Researcher: A methionine near the target's C-terminus lends its flexible, greasy side chain to a site spanning helices, strands and loops. The target is an ASCH domain-containing protein from Oscillatoriales, and the design is a 65-residue minibinder.

Target: MPNVLLLSIRPKYANQLFKGTKKIELRRVRPRLVPGDIVVVYVSAPDKVLSGFFEVEDVIQDRPDILWYKVKDNAGIEKKDFNEYYEEAAVGYGICLKLIEHFEPPVTLQDLRAKWANFRPPQSYHYLTTSQFEHLKSIVQNKMEIMSEPYIN

Starting binder: MSREGETPAERRRRYRRALLRLEWLYQRRQLRRSGRMSEADLREAERRLRAEYRERVARIDAEAQ

In silico complex, binder last:
């Protein structure tokens, strides 16, 4: 069983997520998530940063026309964009989130690759093994410790 | 907003609290994934994890004093 999902989100929607105006993340493929699971957020190009995490509250599933009415106030997406995203889709999924936490400043792709040379940002998402998750946590810890030290030229 | 006026020490404490929260959520999730504990034992284990988390956060907050 995967332990942690590493999820790629576009900058526009990631901004809404961390502002608290977006509480549902939309997907076309069923994520293997249940309430209580953890999602680590990677913000895609041009940002290319690991910016935070959230806890899964629920995963809802419905036909796109029904799903819209369940998510329209919380998904941070306009109807035109929603319809384009689910064009030709029979089913859509909404990851309902809570307990959002932000790493500020975020961990950059450069920071990640300095300690994890073959790190590949997810195109959509992938699961982290326990060892990968522990490694990721150590990189965030290291960023924290470095950013408090004066730089000597 | 207040991030711009944040000292390096304040920023580090914020990161430390975020990492503690991530670890706590992960440990709590692992308890429930086992599927072998009674509901009473799970509640007790989760209560202990939360108490440890809250104690560690309180120690970070105390460093700000």
């Amino acid at each position: 069983m995967p332990n942690v999902l590493l999820l790629s989100i576009r900058p526009k929607y990631a901004n809404q997520l961390f502002k608290g105006t977006k509480k549902i993340e939309l997907r076309r493929v069923r994520p293997r998530l249940v309430p209580g699971d953890i999602v680590v957020v990677y913000v895609s190009a041009p940002d290319k940063v690991l910016s935070g995490f959230f806890e899964v509250e629920d995963v809802i599933q419905d036909r796109p026309d029904i799903l819209w009415y369940k998510v329209k106030d919380n998904a941070g997406i306009e109807k035109k964009d929603f319809n384009e995203y689910y064009e030709e889709a029979a089913v859509g999924y909404g990851i309902c989130l809570k307990l959002i936490e932000h790493f500020e400043p975020p961990v950059t792709l450069q920071d990640l690759r300095a300690k994890w040379a073959n790190f590949r940002p997810p195109q959509s998402y992938h699961y982290l093994t326990t060892s990968q998750f522990e490694h990721l946590k150590s990189i965030v810890q290291n960023k924290m410790e470095i950013m408090s030290e004066p730089y000597i030229n | 907003m207040s991030r711009e006026g944040e000292t390096p020490a304040e920023r580090r404490r914020r990161y430390r609290r975020a990492l503690l929260r991530l670890e706590w959520l992960y440990q709590r999730r692992q308890l429930r994934r086992s599927g072998r504990m009674s509901e009473a034992d799970l509640r007790e284990a989760e209560r202990r994890l939360r108490a440890e988390y809250r104690e560690r956060v309180a120690r970070i907050d105390a460093e700000a004093q």

Modeller: All structures and binding outcomes here are computed, not measured. That methionine is M144, and the binder lays its first helix across the site. Every change is to the binder.

Researcher: Does Y15W+A18I make a stronger or weaker binder than the start?

Modeller: Stronger, as predicted, so it becomes the working design. W15 keeps tyrosine's place among target F103, P105, V140, M144 and M147, moving its backbone hydrogen bond from P105 to E104. I18 additionally reaches target F53. Both plausibly bury more nonpolar surface, but their contributions cannot be separated.

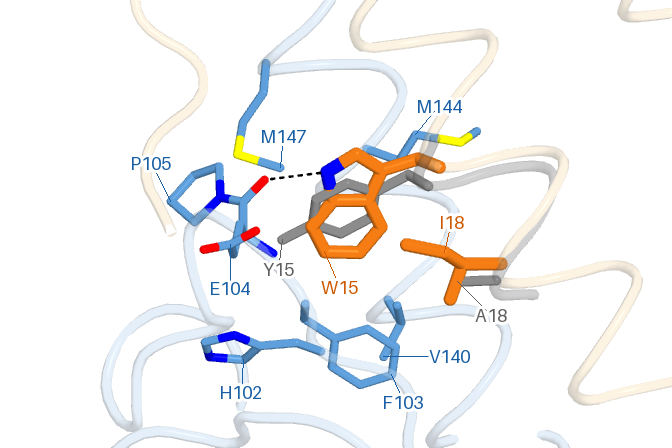
Y15W+A18I near target F103, P105 and M144, with old side chains gray, new ones orange and target residues blue. In every panel, a dashed line is a polar contact in that particular model; a bond that most other predictions lack is treated as absent in the text.

Researcher: Is R12A+R21Y harmful or helpful to the complex?

Modeller: Harmful, in the model. A12 loses target S148, and Y21 trades a salt bridge with target E101 for a hydrogen bond to E55. The binder shifts, losing hydrogen bonds to target E104.

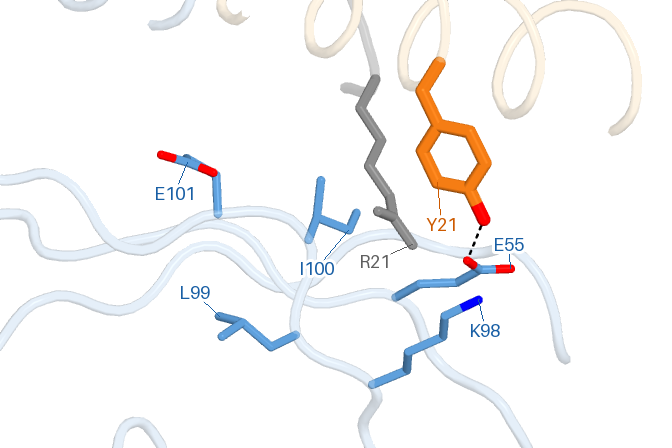
R21Y near target E55, I100 and E101.

Researcher: Does R21Y+R29Y gain affinity?

Modeller: No, predicted affinity falls sharply. Y21 again forfeits the bridge to target E101. Y29 leaves target N3 and D37 for M1 and P2, and the binder slides, perhaps to accommodate the rings.

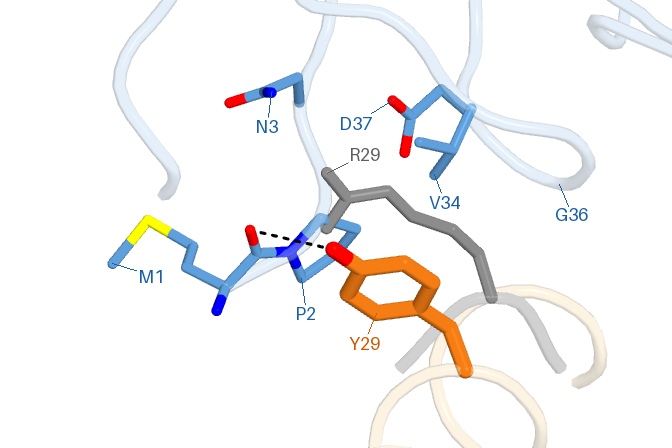
R29Y near target M1, P2, N3 and D37.

Researcher: P8L+Y26E+R29K+R32F: keep or toss?

Modeller: Toss; modelled binding is far worse. L8 reaches target P150, but K29 loses arginine's hydrogen bonds and salt bridge, and F32 finds no steady partner. E26 pairs with target K137 yet sits near E134, where like charges may repel.

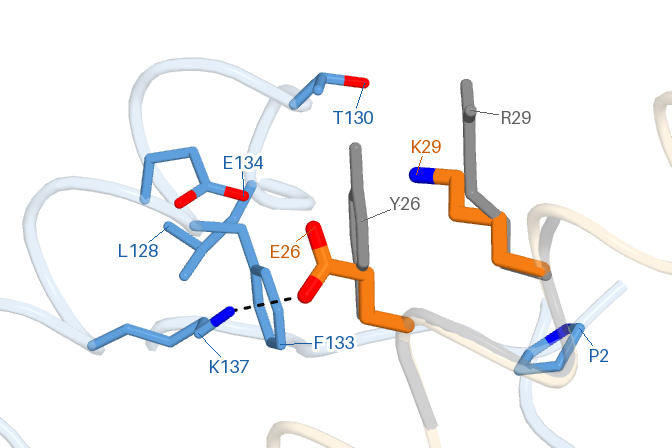
Y26E+R29K near target F133, E134 and K137, with the old binder laid onto the new pose.

Researcher: What does R21E+Y26E do to complex formation?

Modeller: It is predicted to be strongly disfavoured. E21 cannot pair with target E101, while E26 gives up target N3, V4 and F133 and approaches E134. Acids probably suit neither spot, and the binder shifts.

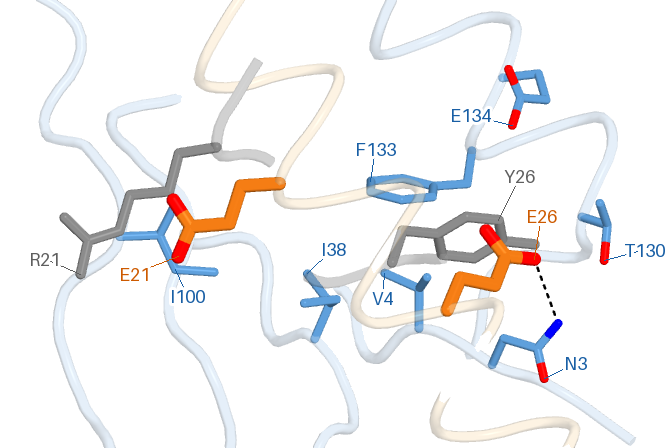
R21E+Y26E near target I100, F133 and E134.

Researcher: Would L22V+Y26F raise or lower binding?

Modeller: Lower it greatly, most likely; the binder has no reliable placement. L22 normally touches target F53, F133 and K137, which valine may be too short to span. Phenylalanine lacks the hydroxyl Y26 offers target N3. Either could be responsible.

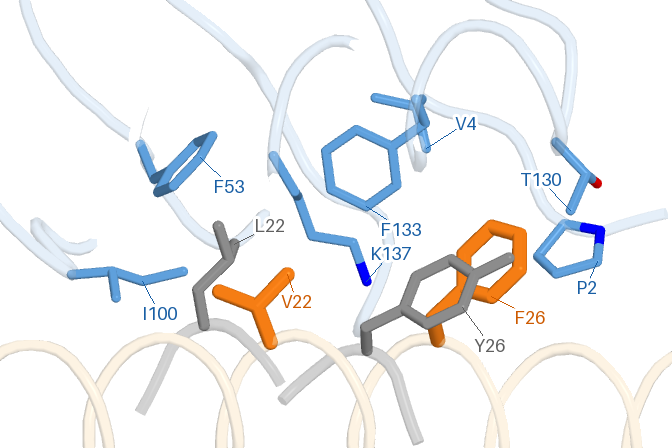
L22V+Y26F near target V4, F53 and F133.

Researcher: Is R21Y+E23Y+L25Q+R29F stronger or weaker?

Modeller: Far weaker by prediction, with no dependable pose. It removes side chains that bridge to target E101, K137 and D37, and puts polar glutamine where L25 meets target I38 and L99.

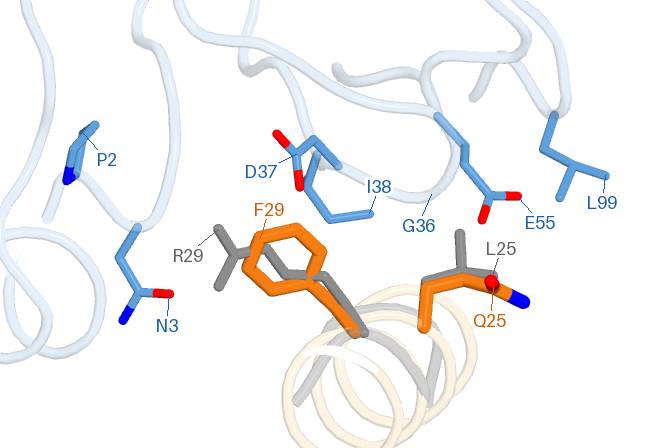
L25Q+R29F near target D37, I38 and L99, laid onto the earlier design's pose.

Researcher: Does M1F+R16A+L22A+Q30H help or harm?

Modeller: It badly harms the modelled complex, leaving the placement uncertain. Binder M1 bonds to target E104 through its backbone, and Q30 only grazes target N3. Trimming R16 away from target M144, and L22 from F53 and F133, seems the likelier cost.

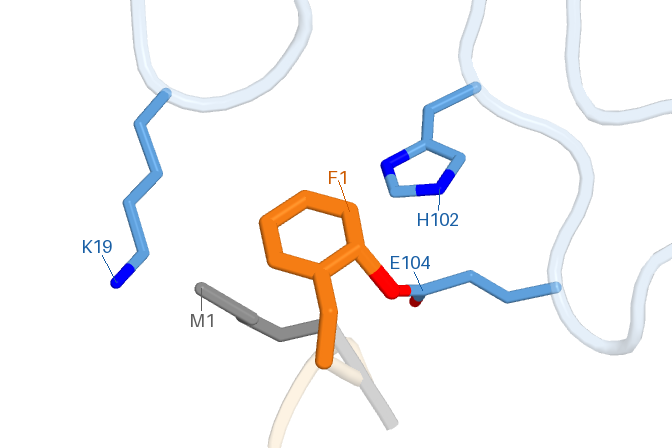
Binder change M1F near target K19, H102 and E104.

Researcher: Does R3Y+R12Y+L19F+R29L improve affinity?

Modeller: Yes, predicted affinity improves, making this the working design. Y12 extends from target S148 to M144 and M147, and F19 adds K137 to its contacts. Y3 rests against target E104 without the old salt bridge. L29 exchanges a polar network for target P2 and I38, so arginine is dispensable there in this combination. Broader nonpolar contact may explain the joint gain.

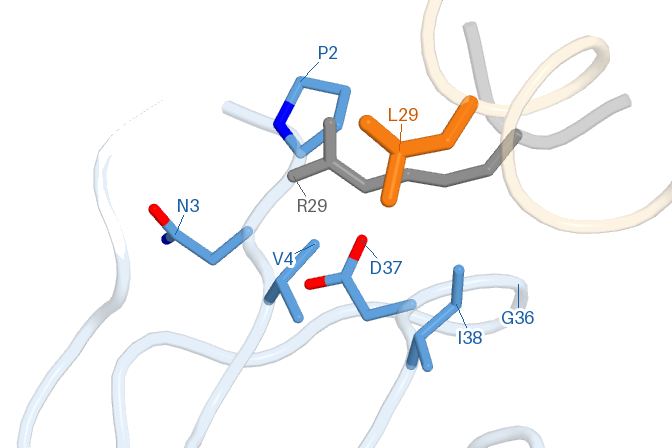
R29L near target P2, D37 and I38.

Researcher: Keep or toss R17K+R43A?

Modeller: Either; computed binding is about the same. Neither position steadily touches the target, before or after. The working design stays.

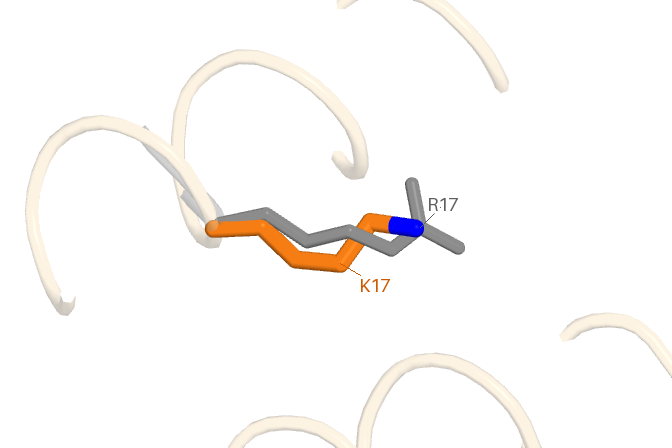
R17K, with no target residue close enough to draw.

Researcher: How does L22A+L25N affect complex formation?

Modeller: It is predicted to be heavily disfavoured, with no trustworthy pose. These leucines, a helical turn apart, cover target I38, F53 and F133. A methyl group and a polar amide probably cover that greasy patch poorly.

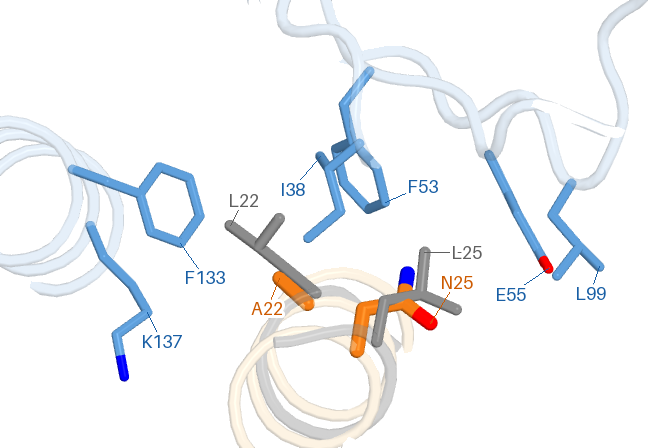
L22A+L25N near target I38, F53 and F133, laid onto the earlier design's pose.

Researcher: Should R11A+F19L+L22V+L29M raise or lower binding?

Modeller: Expect a steep drop; the model cannot place it confidently. The original side chains meet target M147, V140, F53 and I38, respectively. Leucine at 19 served earlier designs, whereas shortening L22 repeatedly accompanies a lost pose, making that the leading suspect.

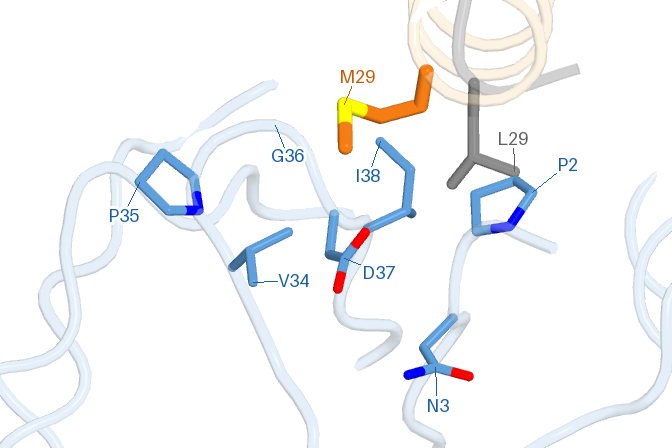
L29M near target P2 and I38.

Researcher: Is M1Q+Y12F stronger or weaker?

Modeller: Neither; it is predicted about on par and is not carried forward. F12 retains target M144, M147 and S148, suggesting the hydroxyl is dispensable. The binder's first residue only brushes the target either way.

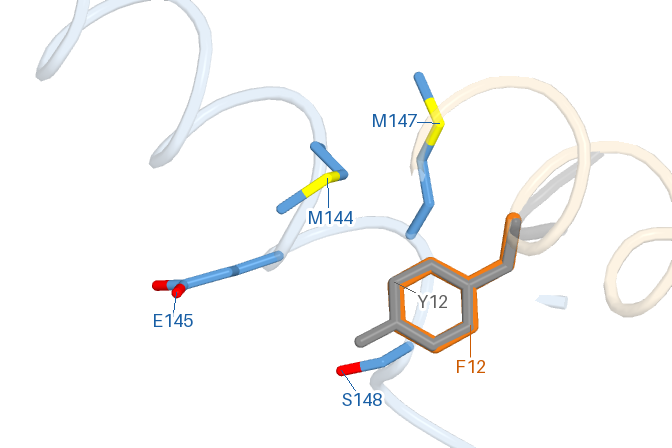
Y12F near target M144, M147 and S148.

Researcher: Is R14H+R32V harmful or helpful?

Modeller: Very harmful, in the prediction. H14 bonds to the target backbone at H102 instead of E104. V32 still touches target P2 but loses the hydrogen bond to P35 and salt bridge with D37. Arginine's reach may matter at both positions.

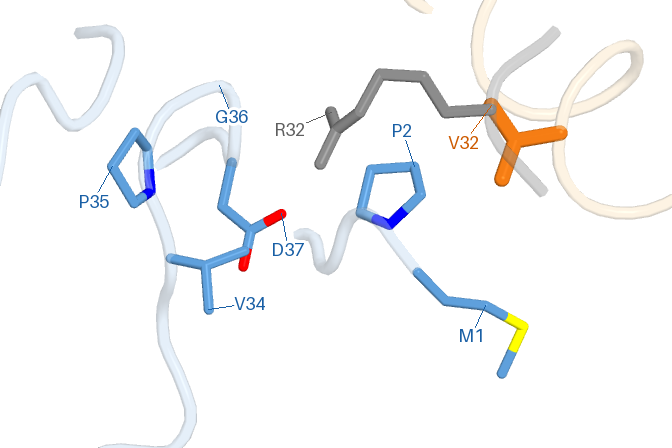
R32V near target P2, P35 and D37.

Researcher: Is there an affinity gain from A9I+W15Y+L29N+R32Y?

Modeller: No, a large predicted loss. I9 picks up target Y151, but Y15 loses F103, N29 leaves P2 and I38, and Y32 has no steady contact. Both ends of the interface appear to loosen.

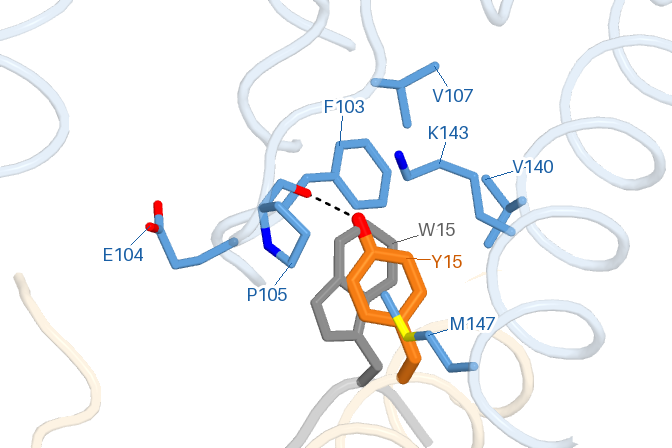
W15Y near target F103, P105 and M147.

Researcher: A9D+Y12E+R14W+L25A: keep or toss?

Modeller: Toss; predicted binding is much worse and the pose unresolved. Position 9 had no steady partner, but E12 replaces a ring against the target's methionines, W14 displaces the arginine bonded to target E104, and A25 shortens the contact with target I38 and F53. Any of these could hurt.

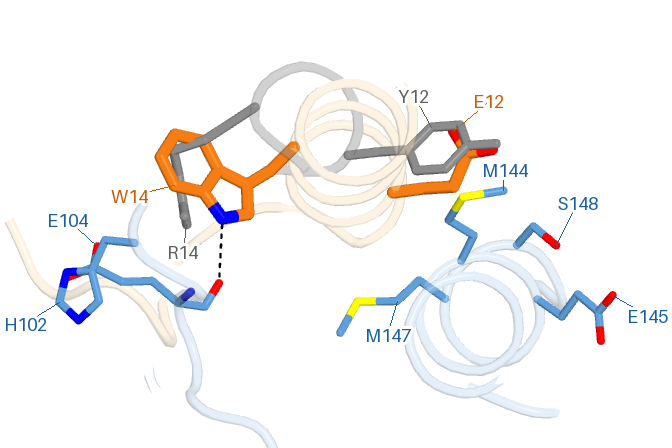
Y12E+R14W near target E104, M144 and M147.

Researcher: What is the forecast for the complex with E23V+Y26H?

Modeller: Formation is predicted to be strongly disfavoured. V23 touches target K137. H26 hydrogen-bonds to target T130 and K137, but loses I38 and the bond to E134, while binder I18 slips off target F53. These exchanges do not clearly explain so large a drop.

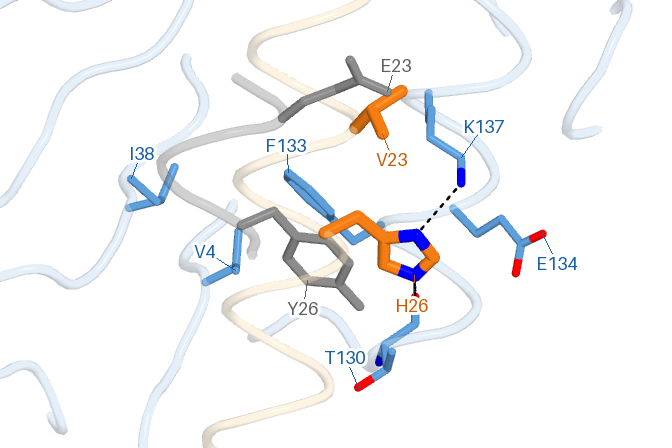
E23V+Y26H near target T130, F133, E134 and K137.

Researcher: Would F19W+R28K raise or lower binding?

Modeller: Neither, most likely, so the working design stands. W19 touches the same target residues, K137, V140, Q141 and M144, and K28 preserves the salt bridge with target E55.

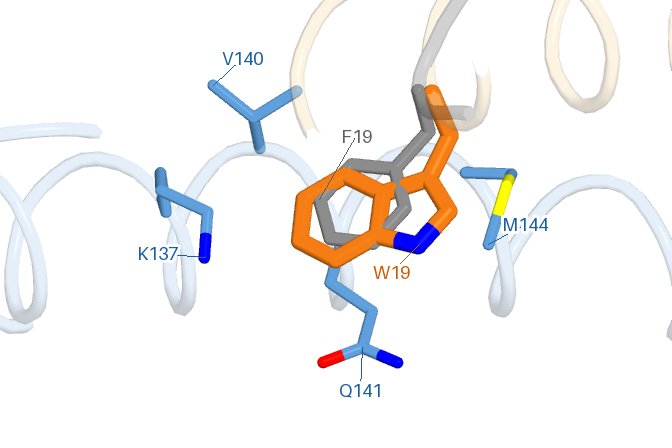
F19W near target K137, V140, Q141 and M144.

Researcher: Which candidate is best overall, and what does this target want?

Modeller: The one carrying Y15W+A18I and R3Y+R12Y+L19F+R29L. It is predicted to bind far better than the start, with a confidently modelled interface.

Final binder: MSYEGETPAERYRRWRRIFLRLEWLYQRLQLRRSGRMSEADLREAERRLRAEYRERVARIDAEAQ

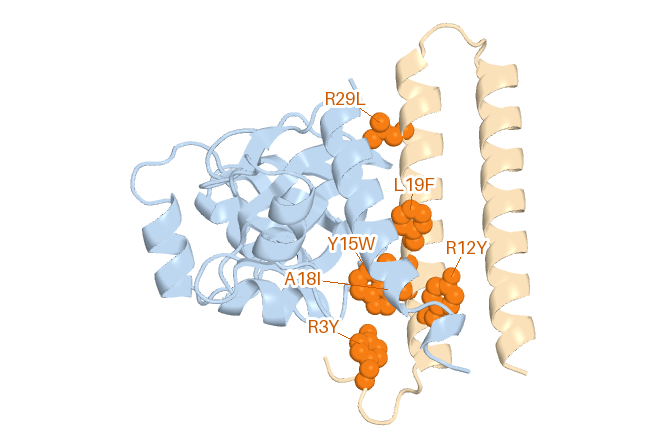
The final complex, target pale blue and binder pale orange, with side chains that differ from the start as orange spheres.

Modeller: The predictions favour a helix with a long nonpolar face. Aromatics at binder positions 12, 15 and 19 surround target M144: tyrosine or phenylalanine at 12, tryptophan at 15, and phenylalanine or tryptophan at 19. Binder I18, L22 and L25 cover target F53 and its neighbours, with Y26 against F133 and L29 against P2 and I38.

Around that face, they favour binder R14 at the target's E104 backbone, and positive charges facing target acids: R21 to E101, arginine or lysine at 28 to E55, and R32 to D37. Binder positions 17 and 43 appear tolerant.

Avoid shortening L22, making L25 small or polar, or replacing R21, Y26 or R32. Every candidate doing so fares worse in the predictions, though each carries other changes too, so the individual assignments remain inferences.